The starting design is a minibinder of 86 residues aimed at RuvC, a crossover junction endodeoxyribonuclease from the Parcubacteria group.

Target: MIILGIDPGSTRAGYGIIDFGPGIPRFVDGGIIKVSSQEKNIRLVELEEQFKKILRNRHLDAAGIERLYFVKNLKTGLEVAQSRGVLILCLSKKKIPLYEWTPSEVKQAVTGYGSADKKSVEKMIRVILKIEDLKQPDDVYDALAVALVTGYTILNPKLQITNFK

Starting binder: MSKEEKKEKKLEKEAVKLFKKYAKKVLKLDVEGIELLGAFKANDDDDDDDDDDNVFALFAYDKENNTSYIVRINLKDESMKLIQYL

Here is the predicted structure of the unmutated complex.
Amino acid sequence: MIILGIDPGSTRAGYGIIDFGPGIPRFVDGGIIKVSSQEKNIRLVELEEQFKKILRNRHLDAAGIERLYFVKNLKTGLEVAQSRGVLILCLSKKKIPLYEWTPSEVKQAVTGYGSADKKSVEKMIRVILKIEDLKQPDDVYDALAVALVTGYTILNPKLQITNFK
Amino acid sequence: MSKEEKKEKKLEKEAVKLFKKYAKKVLKLDVEGIELLGAFKANDDDDDDDDDDNVFALFAYDKENNTSYIVRINLKDESMKLIQYL
């Protein structure tokens, strides 16, 4: 089962792809989509074109994206929402199922602790995917975390929580 | 290794020991066949209590059953929570 995770931004987006075979999830690919035009509308075209290349000739069973909450800057938040819309449209045209996650849901799924710091989440991702030696931007790790929660939730939708003392 | 790092490594070993206890007792696993791929302290974004700093995230692989586990260990209350398996 091949899962795409996306961390959208106004001028760049992180992506990560994970193979959920039995046993241990495997890192497939990850990177940054950068857009460079000074005109916002042209940046959206660049984003679409680059994202289509990532989707081309590739089978994806599902995609995950982080839900947009609590933006620090209203202008930046609106630009991120426009970028998210372009990415979601591309996925919808390909009929790829899309799942949305809060930051807390992502942290909980990867570490067991919904208020875990970014460093703790990144450490778990490196260990799970055996990418301890890869230096990736935070956006790629954020995208991989989204892919992990998506794949685990699809495979284990009714996981019972056991607290044992 | 600093004094703080040495203390954290000691607590990490305690978390691993507790995981192995519950893996045998609760998950009914042969702990000799389990590979611990990672274990480290899960730091909190909140600044509410030092006791929350005793939470460890572990990633383990059982080769016999080809199954991996994500678990949370809390050393303060000696609890384990199964988070994910594959």

The binder lays its strands across the target's M124, V127 and I128, with its own F59 and I70 in the middle. An acidic binder loop follows the target from Y113 to S120, while the binder's first helix and last strand meet the target's tail. Every structure and every effect on binding here comes from a prediction model's assessment, not from measurement.

Q: What do K25R, F59Y, Y61F and Q84L do together? Binder K25 has no steady contact, F59 rests on target I24, V127 and I128, and Y61 on G23 and I24. Q84 hydrogen-bonds to the target's A109 backbone and touches Y152.

A: The variant badly underperforms in silico. Y59 loses target V127, and L84 trades its partners for Q160. Leucine's side chain cannot hydrogen-bond, and a hydroxyl may suit the greasy patch poorly, but neither cause is isolated.

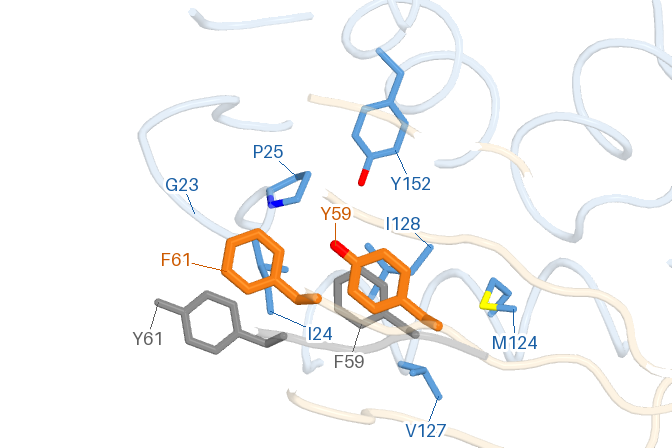
F59Y and Y61F near target G23, I24, V127 and I128, with old side chains gray, new ones orange and target residues blue. Dashes in these pictures mark polar contacts in a single prediction; the text counts only contacts that most of the models share.

Q: How about F40L, D44E, D52E and I83M? Binder F40 lies against target K123 and M124, D44 hydrogen-bonds to Y113 and S115, D52 has no regular partner, and I83 covers A109 and G112.

A: The calculation strongly disfavors them. L40 and M83 reach more of the target, but E44 loses the S115 bond and binder F59 slips off V127. Longer side chains may disturb the neighboring fit.

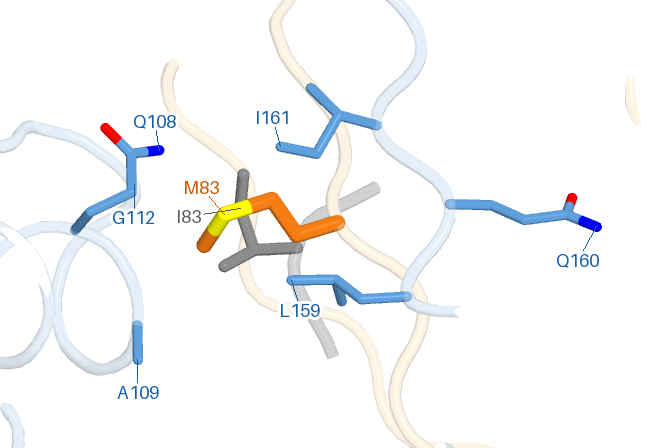
I83M beside target Q108, A109, G112 and I161.

Q: What happens with N43D alone? Binder N43 uses its backbone to hydrogen-bond with target D117 and S120.

A: It underperforms in silico. Both bonds survive, but a negative charge now sits near the target's D117, making repulsion the likely cost.

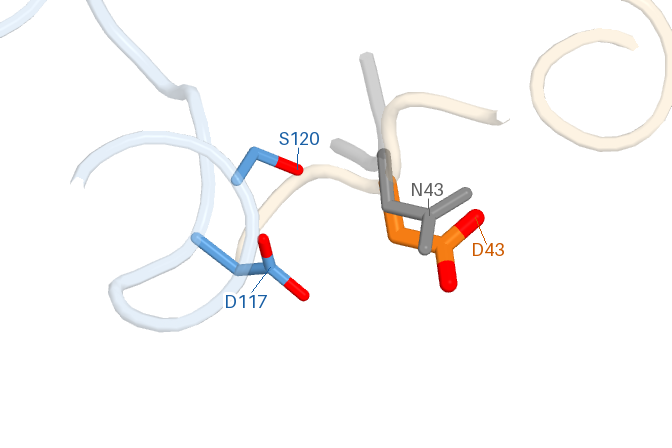
N43D beside target D117 and S120.

Q: And Y22E, N43L, D45V and M80L? Binder Y22 and M80 hydrogen-bond to the target's F164 backbone, N43 holds D117 and S120, and D45 bonds to S115 and forms a salt bridge with K107.

A: This set is heavily disfavored, and the model cannot place the binder reliably. Altering the loop and tail contacts at once may remove too much support.

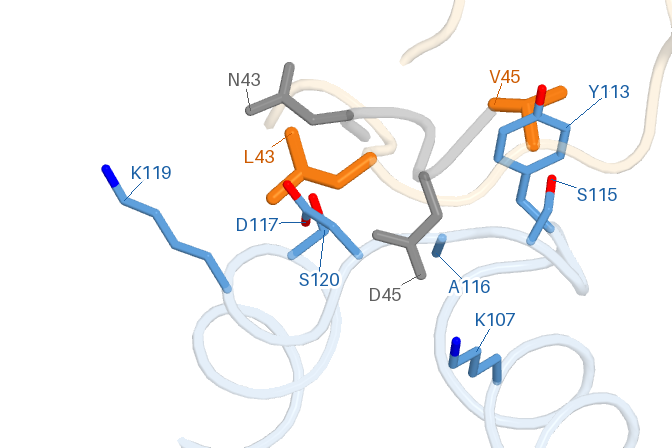
N43L and D45V, overlaid on the earlier pose, near target K107, S115, D117 and S120.

Q: What comes of F40Y, N43D, D52K and L86R? Binder F40 touches target K123 and M124, N43 bonds to D117 and S120, D52 is free of steady contacts, and L86 nestles among F20, G23, I24 and P25.

A: The calculation finds little change. R86 leaves that nonpolar nook and bonds through its backbone to target N156, while Y40 swaps M124 for V127. New contacts, including a salt bridge from binder E35 to target K130, may offset the cost of D43. The starting design remains the running best.

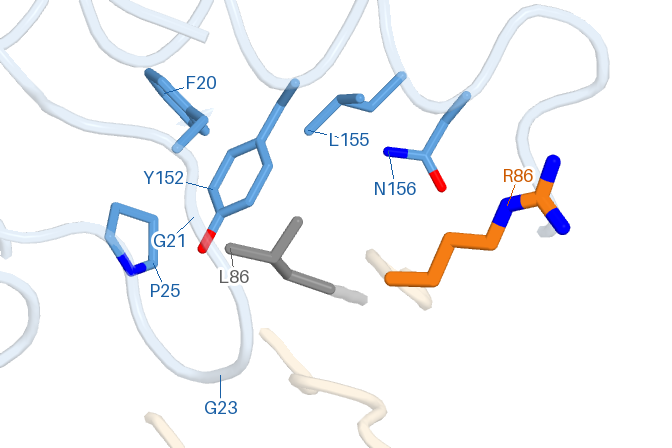
L86R near target F20, G23, P25 and N156.

Q: Where do V26T, F40R, Y85R and L86M lead? Binder V26 leans on target F164, F40 on K123 and M124, Y85 on N156 and L159, and L86 on the nook around P25.

A: To a design that underperforms by a wide margin in silico. R40 gains a salt bridge to target E132 and M86 reaches further, but T26 only grazes F164 and R85 loses L159. Weaker nonpolar contact with the tail may contribute.

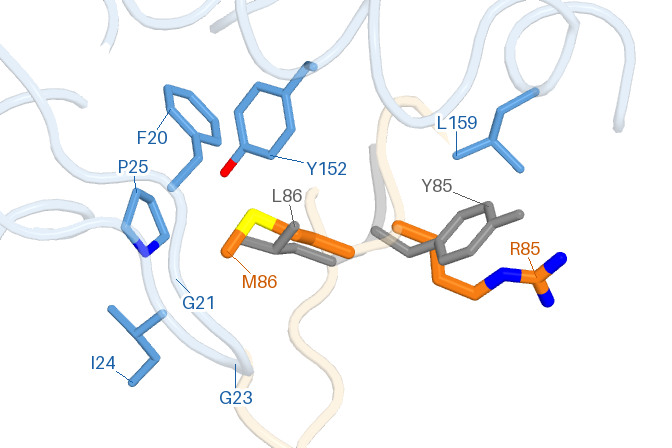
L86M and Y85R near target F20, I24, P25, Y152 and L159.

Q: Does D77Q matter? Binder D77 only brushes target K165.

A: It makes no appreciable difference to the calculation. Q77 is just as peripheral, so this charge seems to count for little.

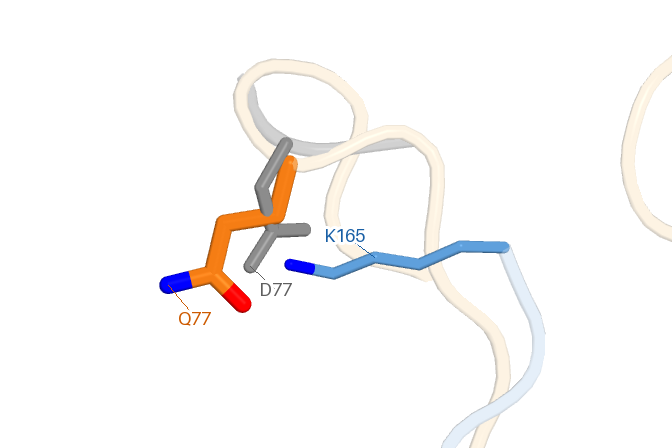
D77Q beside target K165.

Q: What about Y61D, which replaces a ring resting on target G23 and I24?

A: The prediction holds about level. D61 still touches target I24, and binder N43 loses its backbone bonds as A42 picks one up to S120. The ring appears dispensable, though neither this mutation nor D77Q is kept.

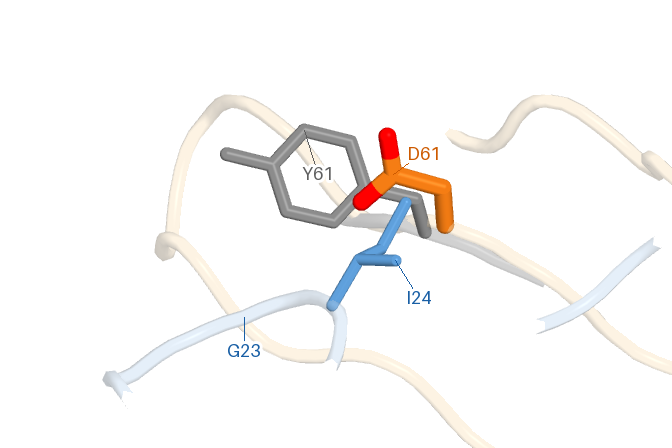
Y61D beside target G23 and I24.

Q: How does F40V fare, with a smaller side chain facing target K123 and M124?

A: It outperforms the start in silico and becomes the running best. V40 keeps both partners and adds target S120, which also bonds to the backbone of binder K41. A compact, branched residue suits a strand and probably lets this one settle closer.

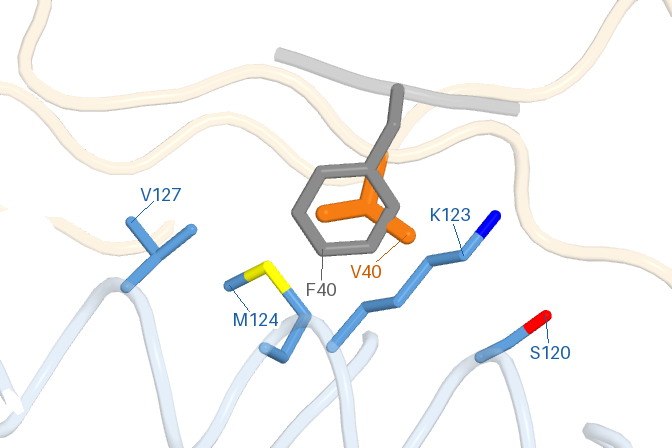
F40V against target S120, K123, M124 and V127.

Q: What follows from V40S, A57L, L58E and Y61S? Binder V40 meets target S120, K123 and M124, A57 meets T111 and M124, L58 skims M124, and Y61 touches I24.

A: The calculation comes down hard against them and yields no dependable docking arrangement. Added polarity and bulk around the target's M124 could both spoil a close nonpolar fit.

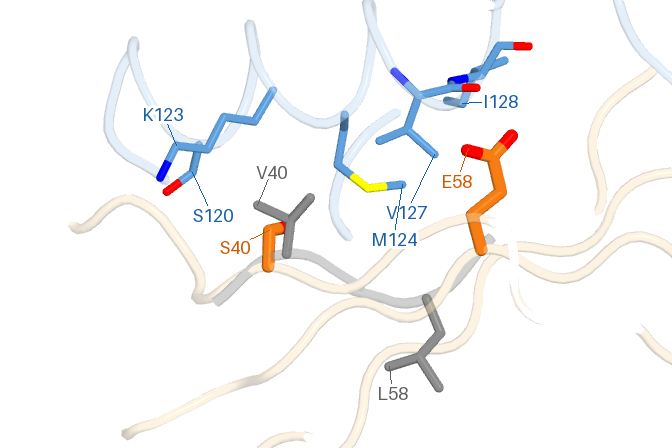
V40S and L58E, overlaid on the earlier pose, near target S120, K123 and M124.

Q: What is the effect of N43R, L58I, I83V and Q84N? Binder N43 bonds to target D117 and S120, L58 skims M124, I83 covers A109 and G112, and Q84 engages A109 and Y152.

A: The combination is favored, and all four mutations join the running best. The contacts are essentially unchanged and do not explain the gain. R43 may complement the negative charge of target D117, although no salt bridge appears.

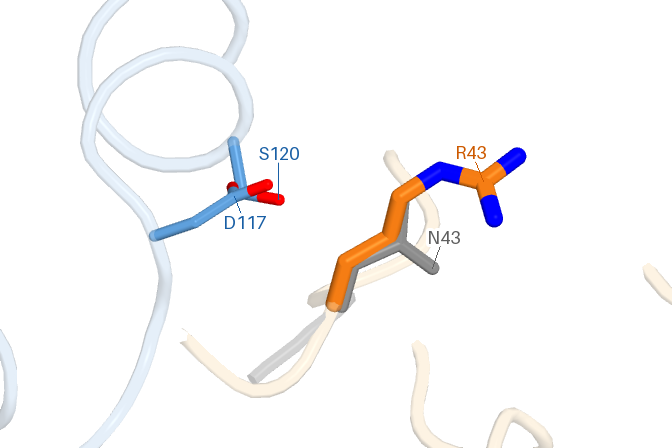
N43R beside target D117 and S120.

Q: How do A42K, F59I, N66Q and E78R play out? Binder A42 grazes target Y113 and S120, F59 spans I24, V127 and I128, N66 pairs with the G23 backbone, and E78 brushes F164 and K165.

A: They fall far behind the running best in silico. I59 gains target M124 but loses I24. K42 meets Y113, while its binder neighbors K41 and R43 lose their bonds to S120. Either disruption could be responsible.

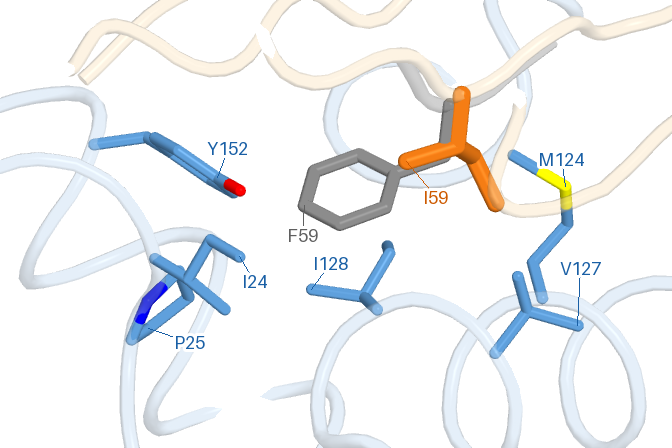
F59I among target I24, M124, V127 and I128.

Q: What of K6R, A42I, D45S and V55L? Binder K6 and V55 have no lasting contact, A42 grazes target Y113 and S120, and D45 bonds to S115 and pairs with K107 while lying against D117.

A: This variant outperforms the running best in silico and replaces it. I42 fills the space among target T111, Y113, A116 and S120, and L55 reaches Y113, while R6 stays clear. S45 gives up the salt bridge but adds a bond to the S115 backbone and removes a negative charge beside D117. Tighter packing and less repulsion are plausible, with the credit shared.

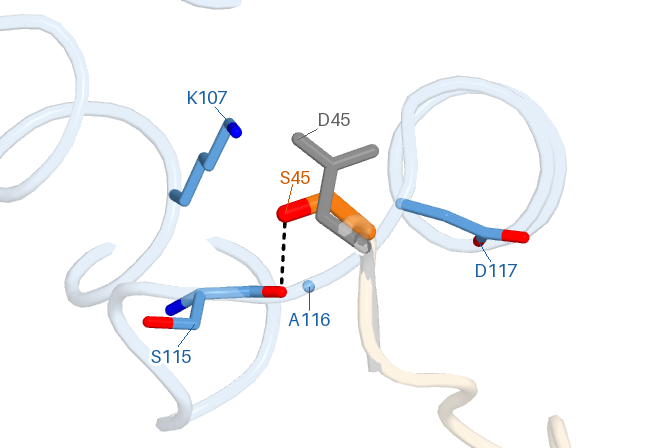
D45S near target K107, S115 and D117.

Q: What do L55V, S68G, D77N and V83L bring? Binder L55 touches target Y113, S68 hydrogen-bonds to G23, D77 lies against K165, and V83 covers A109 and G112.

A: The result is sharply disfavored by the calculation. V55 and G68 lose touch with the target, and L83 loses A109. Glycine lacks serine's hydroxyl and may also loosen the strand.

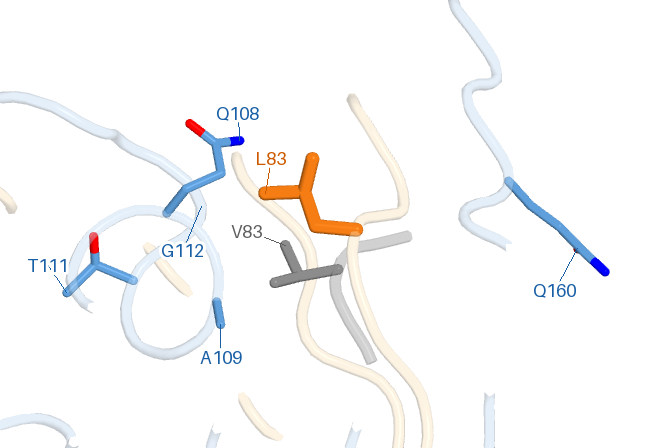
V83L near target A109, T111 and G112.

Q: How does the design respond to V40K, S68H, S79W and L86N? Binder V40 contacts target K123 and M124, S68 bonds to G23, S79 skims the tail, and L86 occupies the nook around P25.

A: It underperforms severely in silico, and the binder shifts position. H68 loses the backbone pairing with target G23, N86 leaves the nook, and K40 loses K123. Bulk at 68 and like charges near 40 may both push the binder aside.

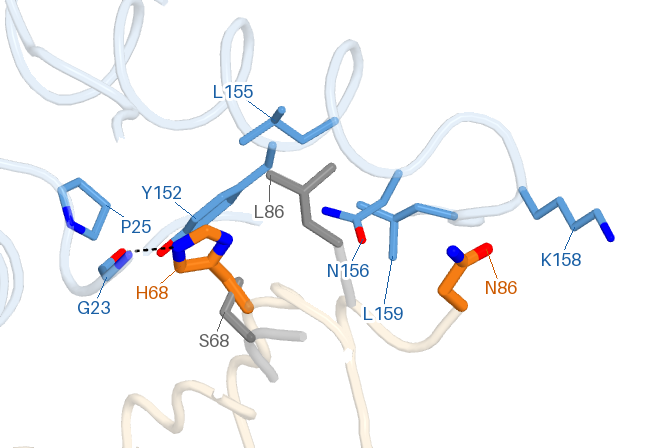
L86N and S68H, with the old binder overlaid on the new pose, near target G23, P25, Y152 and N156.

The overall best carries K6R, F40V, A42I, N43R, D45S, V55L, L58I, I83V and Q84N. It far outperforms the start in silico, with a confidently predicted interface.

Final binder: MSKEERKEKKLEKEAVKLFKKYAKKVLKLDVEGIELLGAVKIRDSDDDDDDDDNLFAIFAYDKENNTSYIVRINLKDESMKLVNYL

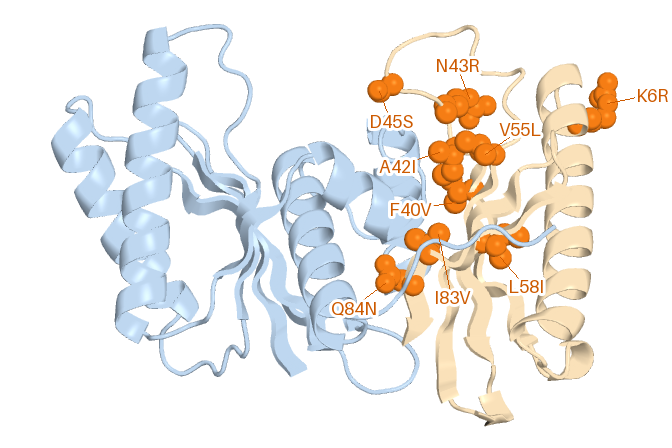
The final complex, with the target pale blue, the binder pale orange and side chains that differ from the start as orange spheres.

The predictions favor a nonpolar center, with binder V40 and A57 against target M124, F59 spanning I24, V127 and I128, and I70 against I128 and Y152. Valine at 40 is the only gain traced to a single mutation. Around the target's Y113 they favor aliphatic side chains at binder positions 42 and 55, and near D117, arginine at 43 and serine at 45.

At the edges, the favored binder keeps S68 bonded to target G23, a compact V83 over A109, an amide at 84 for the A109 backbone, L86 by P25, and V26 and M80 against F164. Positions 61 and 77 look tolerant. The calculations argue against aspartate at 43 and, less certainly because the mutations came in groups, against replacing F59 or S68 or putting polar groups and extra bulk around the target's M124.